# Mutational analysis of a nanobody designed against a bacterial DUF302 protein

The starting design was a 113-residue nanobody (VHH) modelled against helices and strands of a bacterial DUF302 domain-containing protein. Residues are numbered sequentially along each chain, not by an antibody scheme.

Target sequence: MLYQLKTRKKILDVARDLEAAAQRHKFGIMGVIDLRAKMQEKGVAYDRDCLIVEVCNPQQAKKVLENHPEISTVLPCRISLYAEGGEVVVATIKPTAMMEMFRAAGLDETARDVERTLTVIMEEACR

Starting nanobody: QVQLVESGGGLVQPGRSLRLSCAASGYSLSYFTLAWYRQAPGKQRELVASINSDGKANYADSVKGRFTISRDNGKNTVYLQMNSLKPEDTAVYYCNVYRYDYWGQGTQVTVSS

Modelled complex:
């Protein structure tokens, strides 16, 4: 299950505001992947703007990874920015959906807290 | 907003050198490909050089061996070293986040006796 928003802001302005919002909410940016540029560098034609922004709150990551190192396979949290119909879509997989997929029942409160915070970060970036 | 500001243009004699700088602000562009374009009067804007996030550069044939693009991610800045300048290099030079609609206002380079 995805959480997604749309905005008419230019994609790099969204990325900048996402980074600023993440920092206000104690999430750091671990990386940005420009998928269109990466595919073009490898000779693959692809014209849609698509950025993957990796964000992490180290304290929340520690809570998860202490007892569930296998969840590292889907960390850090990824927020995708991609162009669609003159807008930018800002999307993420819900942390609650990820924990359900791993059947990590002891992490429900942590997943809900992360999801709430990501929702706020994403909303601030789109404003 | 993400902003790009070019500097370093001027009037120089043929055979001389200039170094252009482009300072980016508002967002770290270390993950992006940066480019220099130029536009001479009455001509279309043309790509001069680009440098990807890994530091790999590409050049237009007309400037190979004379121009060098470089970047300093710590200063969020891209440079263009222009050697052996020719009158044909006269143009407004623009800094750009490659293939995005983010441009500086440009800096004039004039190569004339």
């Amino acid at each position: 299950m995805l959480y997604q928003l749309k905005t008419r802001k230019k994609i790099l302005d969204v990325a900048r505001d996402l980074e600023a919002a993440a920092q206000r909410h104690k999430f750091g940016i671990m990386g940005v992947i420009d998928l269109r540029a990466k595919m073009q560098e490898k000779g693959v034609a692809y014209d849609r703007d698509c950025l993957i922004v990796e964000v992490c709150n180290p304290q929340q990551a520690k809570k998860v990874l202490e007892n569930h190192p296998e969840i590292s396979t889907v960390l850090p949290c990824r927020i995708s920015l991609y162009a669609e119909g003159g807008e930018v879509v800002v999307a993420t997989i819900k942390p609650t959906a990820m924990m359900e997929m791993f059947r990590a029942a002891g992490l429900d409160e942590t997943a809900r807290d992360v999801e709430r915070t990501l929702t706020v970060i994403m909303e601030e970036a789109c404003r | 907003q993400v902003q790009l500001v070019e500097s370093g243009g001027g009037l120089v004699q043929p055979g001389r050198s200039l170094r252009l700088s482009c300072a980016a602000s508002g967002y770290s562009l270390s993950y992006f490909t940066l480019a220099w374009y130029r536009q001479a009067p009455g001509k279309q804007r043309e790509l001069v050089a680009s440098i990807n996030s890994d530091g790999k550069a590409n050049y237009a044939d007309s400037v190979k061996g004379r121009f060098t693009i470089s970047r300093d991610n710590g200063k969020n800045t891209v440079y263009l070293q222009m050697n052996s300048l020719k009158p044909e290099d006269t143009a407004v030079y623009y800094c750009n986040v490659y293939r995005y609609d983010y441009w500086g206002q440009g800096t004039q380079v004039t190569v004339s006796s």

The nanobody met the target mainly through CDR1 and CDR3. Its V2, F32, V97, Y100 and Y102 gathered around target L12. In CDR1, Y27 lay against target A15 and R16, and Y31 against target G31 and V32. In CDR3, R99 reached target R36, Q40 and D47, Y100 hydrogen-bonded to target D34, and the backbone of D101 to target K10.

All structures, and all effects of mutations on binding, were computed rather than measured. Each mutant was built from and compared with the parent, meaning the best design at that point.

## 1. Y100F

Binder Y100 lay among target I11, L12, D34 and D49, with a hydrogen bond to D34. Removing its hydroxyl left predicted affinity about the same, and the parent was kept. Phenylalanine touched the same residues without the bond, and binder F32 gained contact with target V32. The hydrogen bond therefore appeared to contribute little.

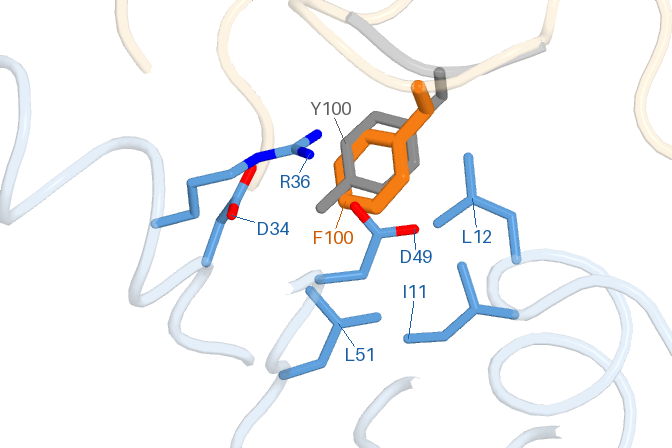
Y100F near target I11, L12, D34 and D49, with the old side chain gray, the new one orange and target residues blue. Each close-up shows one of several predicted models, with close polar atoms joined by dashes; the text follows the consensus of the predictions, so the two can differ.

## 2. Y31S

Serine replaced the CDR1 tyrosine that covered target strand residues G31 and V32. The mutant ranked level with the parent and was not adopted. S31 touched target V32 and hydrogen-bonded to its backbone, perhaps compensating for the lost ring. Binder Y27 and F32 gained contacts with target E19 and V32, respectively, while binder D54 approached the like-charged target E41.

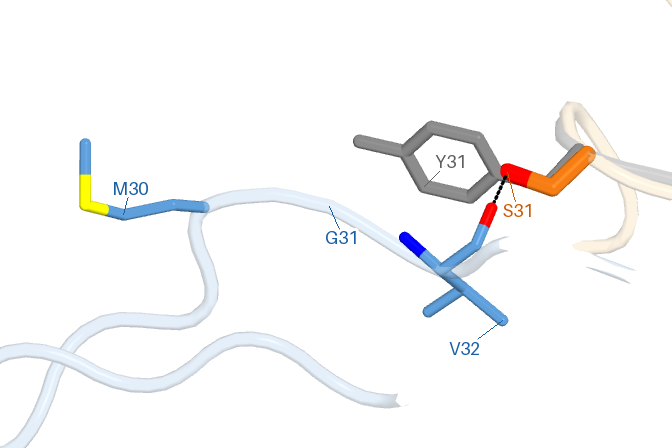
Y31S beside target M30, G31 and V32.

## 3. Y102W

Binder Y102, in CDR3, rested on target K10, L12 and D13 and hydrogen-bonded to the backbone of L12 and D13. The calculation was indifferent to tryptophan here, so tyrosine stayed. W102 made no stable contact, and binder Y100 and D101 lost their links to target D49 and K10, respectively. Gains elsewhere, including a hydrogen bond from binder T33 to target E41, may have offset these losses.

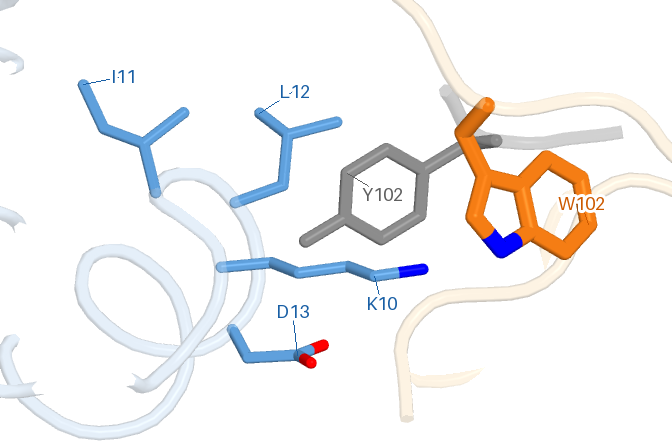
Y102W with target K10, I11, L12 and D13.

## 4. S53D

In CDR2, S53 only grazed target K38. Changing it to aspartate gave a better predicted binder, which became the parent. D53 formed a salt bridge with that lysine, and the attraction probably outweighed any repulsion from target E41 nearby on the same helix.

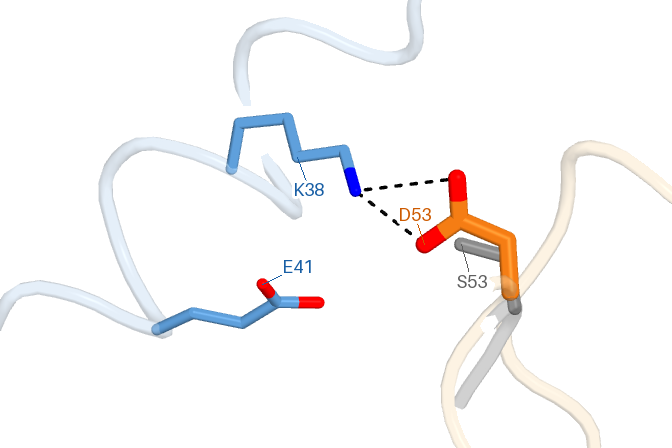
S53D next to target K38 and E41.

## 5. D53Y

The newly introduced aspartate, paired with target K38 and close to E41, was changed to tyrosine. Predicted affinity fell sharply, and D53 was retained. The mutant could not be placed reliably on the target. Loss of the charge alone seemed an insufficient explanation, since serine had been accommodated here, so the bulky ring may also have fitted badly.

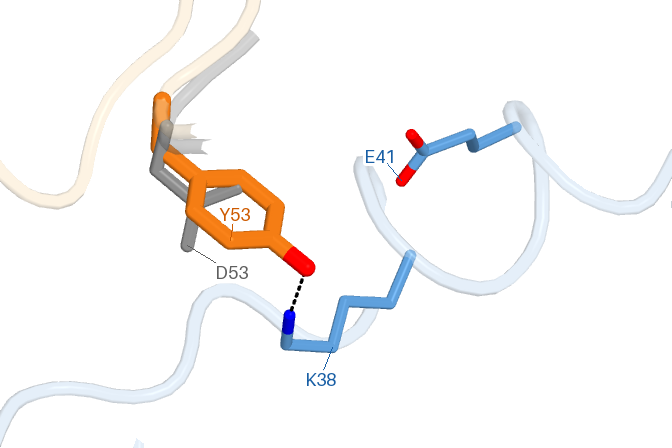
D53Y shown with target K38 and E41.

## 6. Y31K, V97D and R99Y

This mutant altered binder Y31, on target G31 and V32; binder V97, on target L12; and binder R99, which contacted target R36 and Q40 and formed a salt bridge with D47. The calculation strongly disfavored the combination, and it was dropped. No dependable binding geometry emerged. Placing a carboxylate against the hydrophobic target L12 was a plausible cost, but the mutations could not be assessed separately.

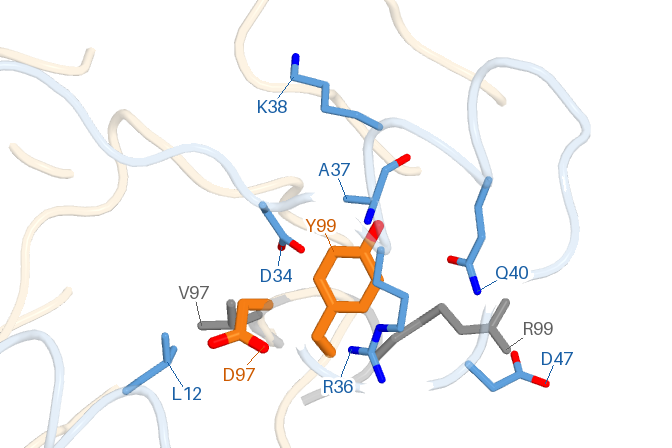
R99Y and V97D laid onto the parent's pose, near target L12, R36, Q40 and D47.

## 7. Y27M, D53Q and Y100N

In the parent, Y27 leaned on target A15 and R16, D53 paired with target K38, and Y100 lay beside target L12 while bonding to D34. With all three replaced, the design ranked lower and was set aside. Its position on the target was uncertain. Giving up the salt bridge gained in mutant 4 may have contributed, as may the removal of two aromatic rings.

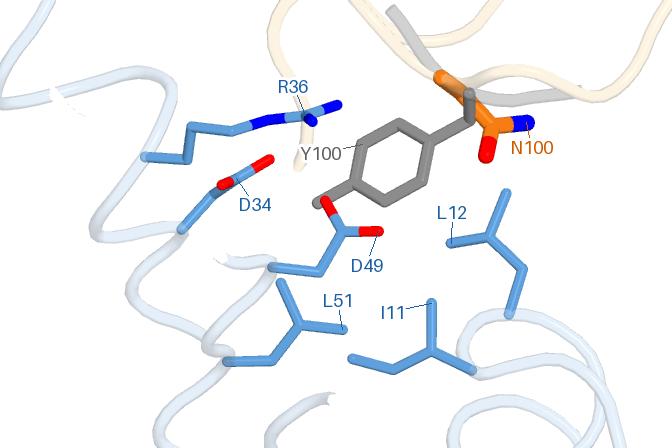
Y100N of mutant 7 among target I11, L12, D34, R36, D49 and L51.

## 8. L29M, D54Q and Y100N

Here Y100N was combined with mutations of binder L29 and D54, which only brushed target L12 and K38, respectively. Predicted binding was essentially unchanged, and the parent stood. M29 and Q54 made no lasting contact, and N100 only skimmed target I11, L12, R36 and D49. Binder D101 lost its bond to target K10, but binder Y98 settled against target A37 and Q40, a possible compensation. The result suggested that Y100N alone did not account for mutant 7.

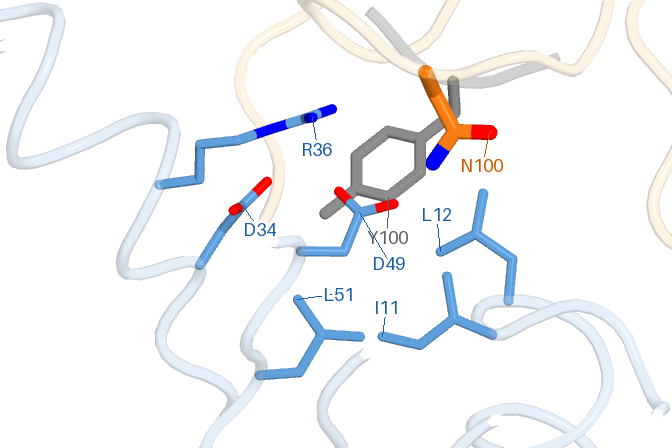
Y100N of mutant 8 among target I11, L12, D34, R36, D49 and L51.

## 9. Y102F

This mutation removed the hydroxyl from binder Y102, which touched target K10 and bonded to the backbone of target L12 and D13. It was expected neither to help nor to hurt and was not carried forward. F102 touched only target L12, and binder Y100 lost contact with target D34 and D49. Binder F32 and R99 gained packing against target V32 and R36, respectively, which may have balanced the losses.

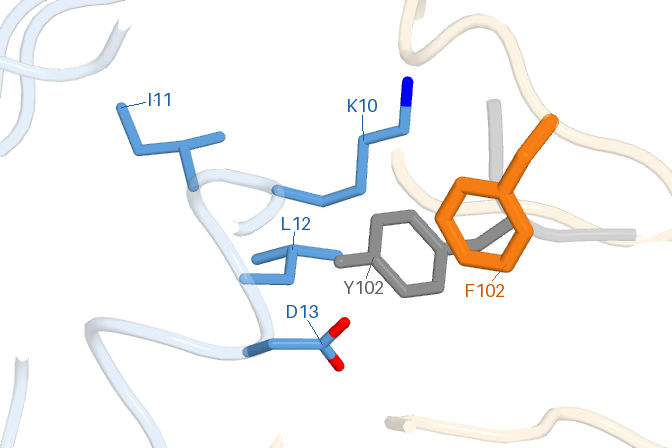
Y102F beside target K10, I11, L12 and D13.

## 10. Y100H

Histidine took the place of binder Y100, amid target I11, L12, D34 and D49. The ranking hardly moved, so the parent remained. H100 preserved contact with target L12 and the hydrogen bond to D34, while binder Y98 and R99 gained packing against target Q40 and R36, respectively. Together with the phenylalanine and asparagine variants, this pointed to a tolerant position.

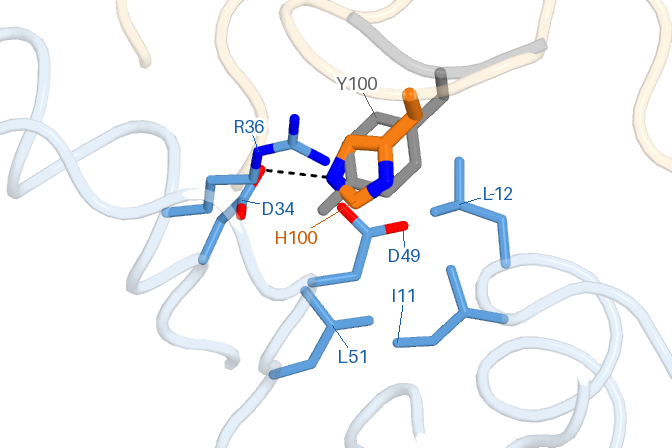
Y100H with target I11, L12, D34, R36 and D49.

## 11. Y31Q, N52Y and Y102F

One residue changed in each CDR. Binder Y31 had covered target G31 and V32, N52 had hydrogen-bonded to target E41, and Y102 had rested on target K10, L12 and D13. The result was a much poorer predicted binder and was discarded. The complex could not be modelled with confidence. Because Y102F alone had been neutral, Y31Q, N52Y or their combination was the likelier cause.

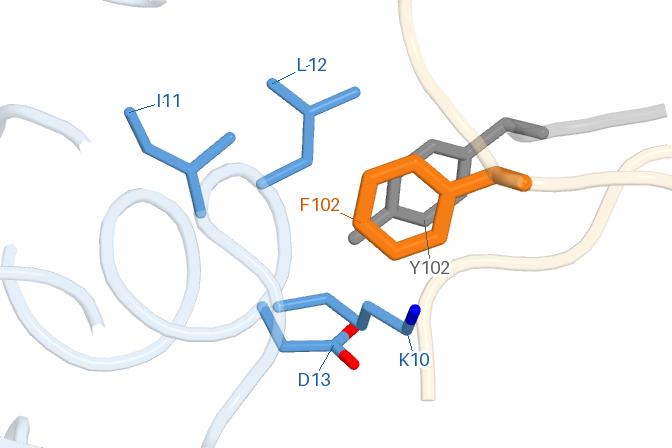
Y102F of mutant 11 near target K10, I11, L12 and D13.

## 12. Y102T

The ring of binder Y102, lying across target K10, L12 and D13, was exchanged for a small, branched threonine. Predicted affinity held steady, and the mutation was not kept. T102 made only glancing contact with target L12, and binder D101 lost its backbone bond to target K10. These interactions apparently added little net stability.

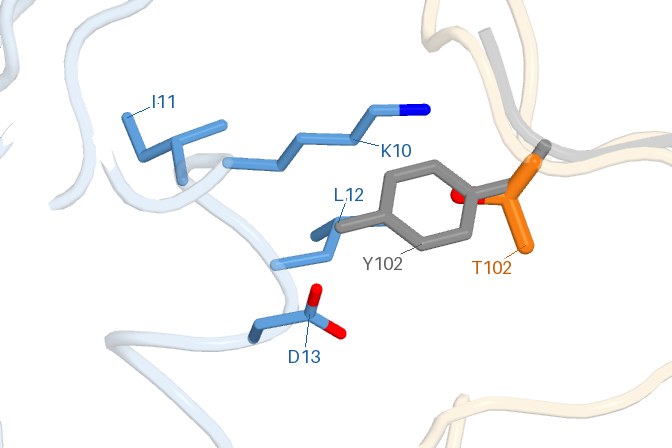
Y102T alongside target K10, I11, L12 and D13.

## 13. D54A

Binder D54, in marginal contact with target K38, was trimmed to alanine. Mutant and parent ranked alike, and the parent was retained. A54 had no persistent contact with the target. Unlike its neighbor D53, the aspartate at 54 had formed no salt bridge, which probably explained why its charge was dispensable.

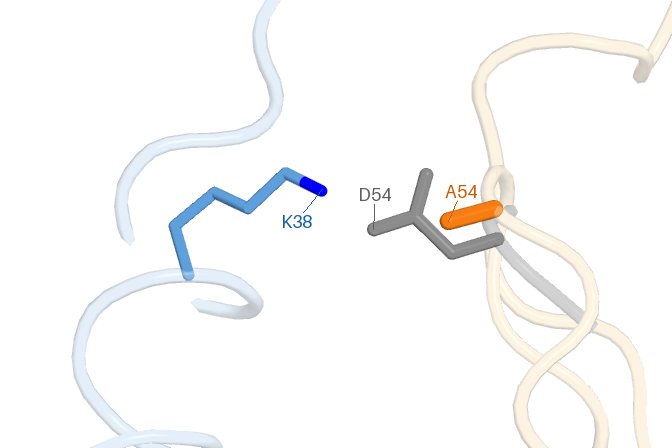
D54A near target K38.

## 14. Y31M

Methionine was substituted for binder Y31, over target G31 and V32. This mutant ranked far lower and was rejected. No trustworthy arrangement of the complex was found. A flexible side chain might suit this strand less well than a flat ring or a small hydrogen-bonding group, but the contacts did not establish why serine had been tolerated and methionine was not.

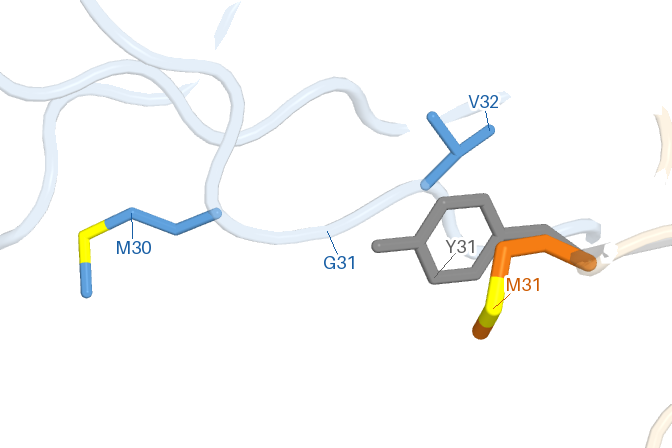
Y31M with target M30, G31 and V32.

## 15. Y102L

Leucine replaced binder Y102 at its site on target K10, L12 and D13. The calculation showed no clear preference, leaving the parent in place. L102 lay against target L12, and the bond from binder D101 to target K10 was again lost. As with the earlier substitutions here, predicted binding seemed to depend little on this side chain.

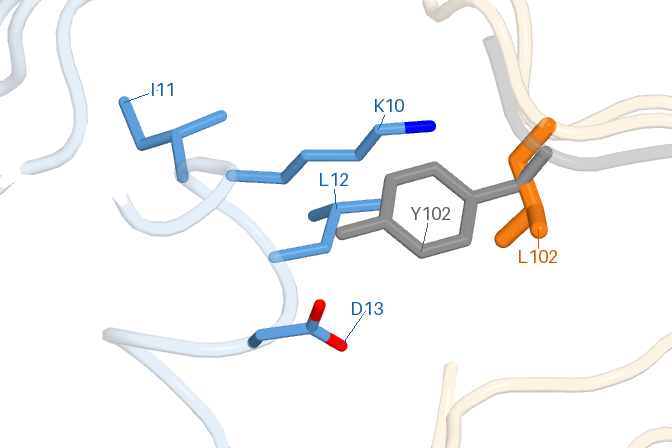
Y102L next to target K10, I11, L12 and D13.

## 16. R99L

Binder R99 formed a salt bridge with target D47 and touched Q40, but its backbone bond to target R36 came with two positive charges close together. With leucine in its place, predicted affinity rose markedly, and the mutant became the parent. L99 kept the backbone bond and nestled against target R36 and Q40. Elsewhere, binder D53 was no longer close to target E41, and binder Y102 lost its bond to target D13. Relief of charge repulsion, together with nonpolar packing along the arginine and glutamine side chains, probably outweighed the lost salt bridge.

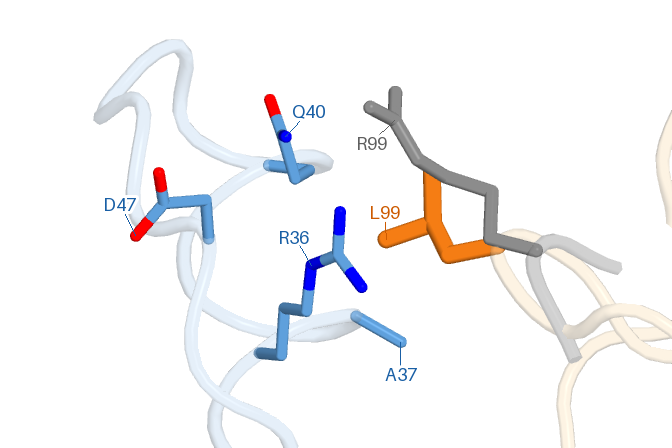
R99L among target R36, A37, Q40 and D47.

## 17. Y27F, S28T and S30K

Three CDR1 residues were mutated: Y27, which lay on target A15 and R16, and S28 and S30, neither of which had a consistent contact. The calculation favored the set, and all three mutations passed into the new parent. F27 contacted target L12 and R16, T28 hydrogen-bonded to target E19, and K30 found no steady partner. Binder V2 also reached target R16, and binder L99 reached target A37. The contacts suggested roles for F27 and T28, although no mutant isolated either.

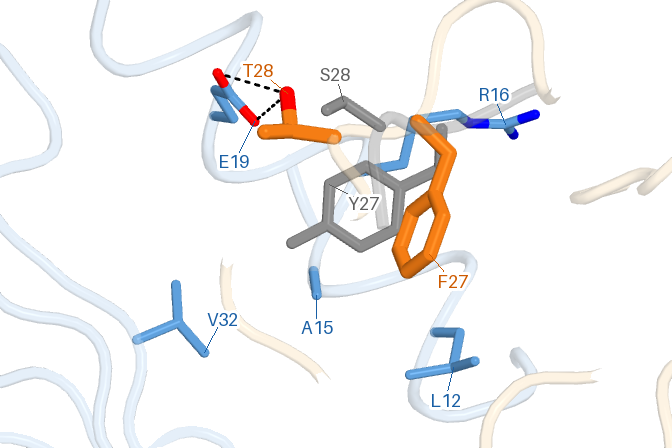
Y27F and S28T with target L12, A15, R16 and E19.

## 18. F32L

Binder F32, in CDR1, spanned target L12, V32, D34 and L51. Its replacement by leucine was expected to hurt binding, and phenylalanine was kept. L32 scarcely reached target L12, D34 and L51. Binder L99 and Y100 lost packing against target A37 and D34, respectively, although binder F27 gained contact with target A15. Leucine was probably too small to fill the space between the target's helix and strands.

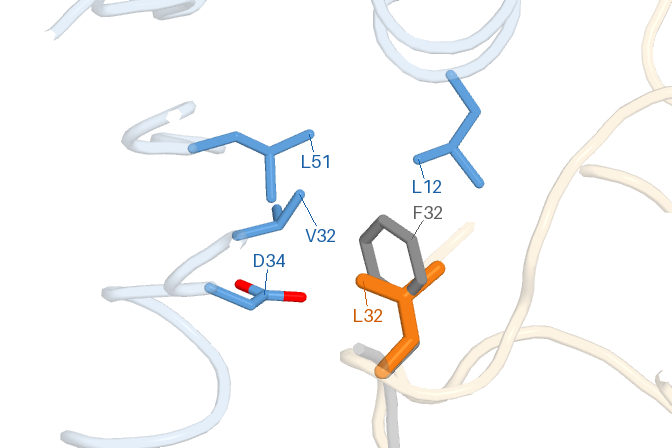
F32L amid target L12, V32, D34 and L51.

## The final design and what the target favors

The best design carried Y27F, S28T, S30K, S53D and R99L. It ranked far above the starting nanobody, and its interface was predicted with confidence.

Final nanobody: QVQLVESGGGLVQPGRSLRLSCAASGFTLKYFTLAWYRQAPGKQRELVASINDDGKANYADSVKGRFTISRDNGKNTVYLQMNSLKPEDTAVYYCNVYLYDYWGQGTQVTVSS

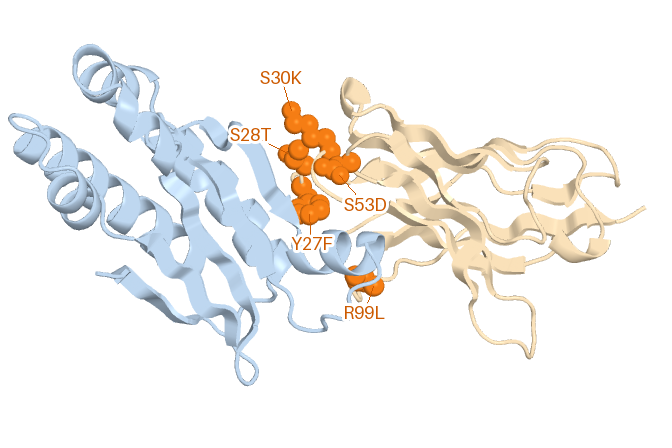
The whole final complex, with the target pale blue, the binder pale orange and side chains that differ from the start as orange spheres.

The predictions favored a hydrophobic cluster around target L12, supplied by binder V2, F27, F32, V97, Y100 and Y102. Position 32, which also reached the target's strands, did better with an aromatic ring than with leucine. Nearby, F27 and a T28 hydrogen bond to target E19 were favored as part of a set that included K30.

Along the target helix from R36 to E41, the predictions favored attention to neighboring charges. Binder position 99 did much better with a nonpolar leucine against target R36, A37 and Q40 than with arginine, despite the arginine's salt bridge. Position 53 did best with an aspartate facing target K38, while binder N52 hydrogen-bonded to target E41. Binder positions 54, 100 and 102 were permissive, even though the latter two were well embedded in the modelled interface.

The changes to avoid, according to the predictions, were tyrosine at binder position 53, leucine at 32, and methionine at 31, where tyrosine or serine served. Lysine or glutamine at 31, methionine at 27, tyrosine at 52, glutamine at 53 and aspartate at 97 also warranted caution, although each was disfavored only in combination with other mutations.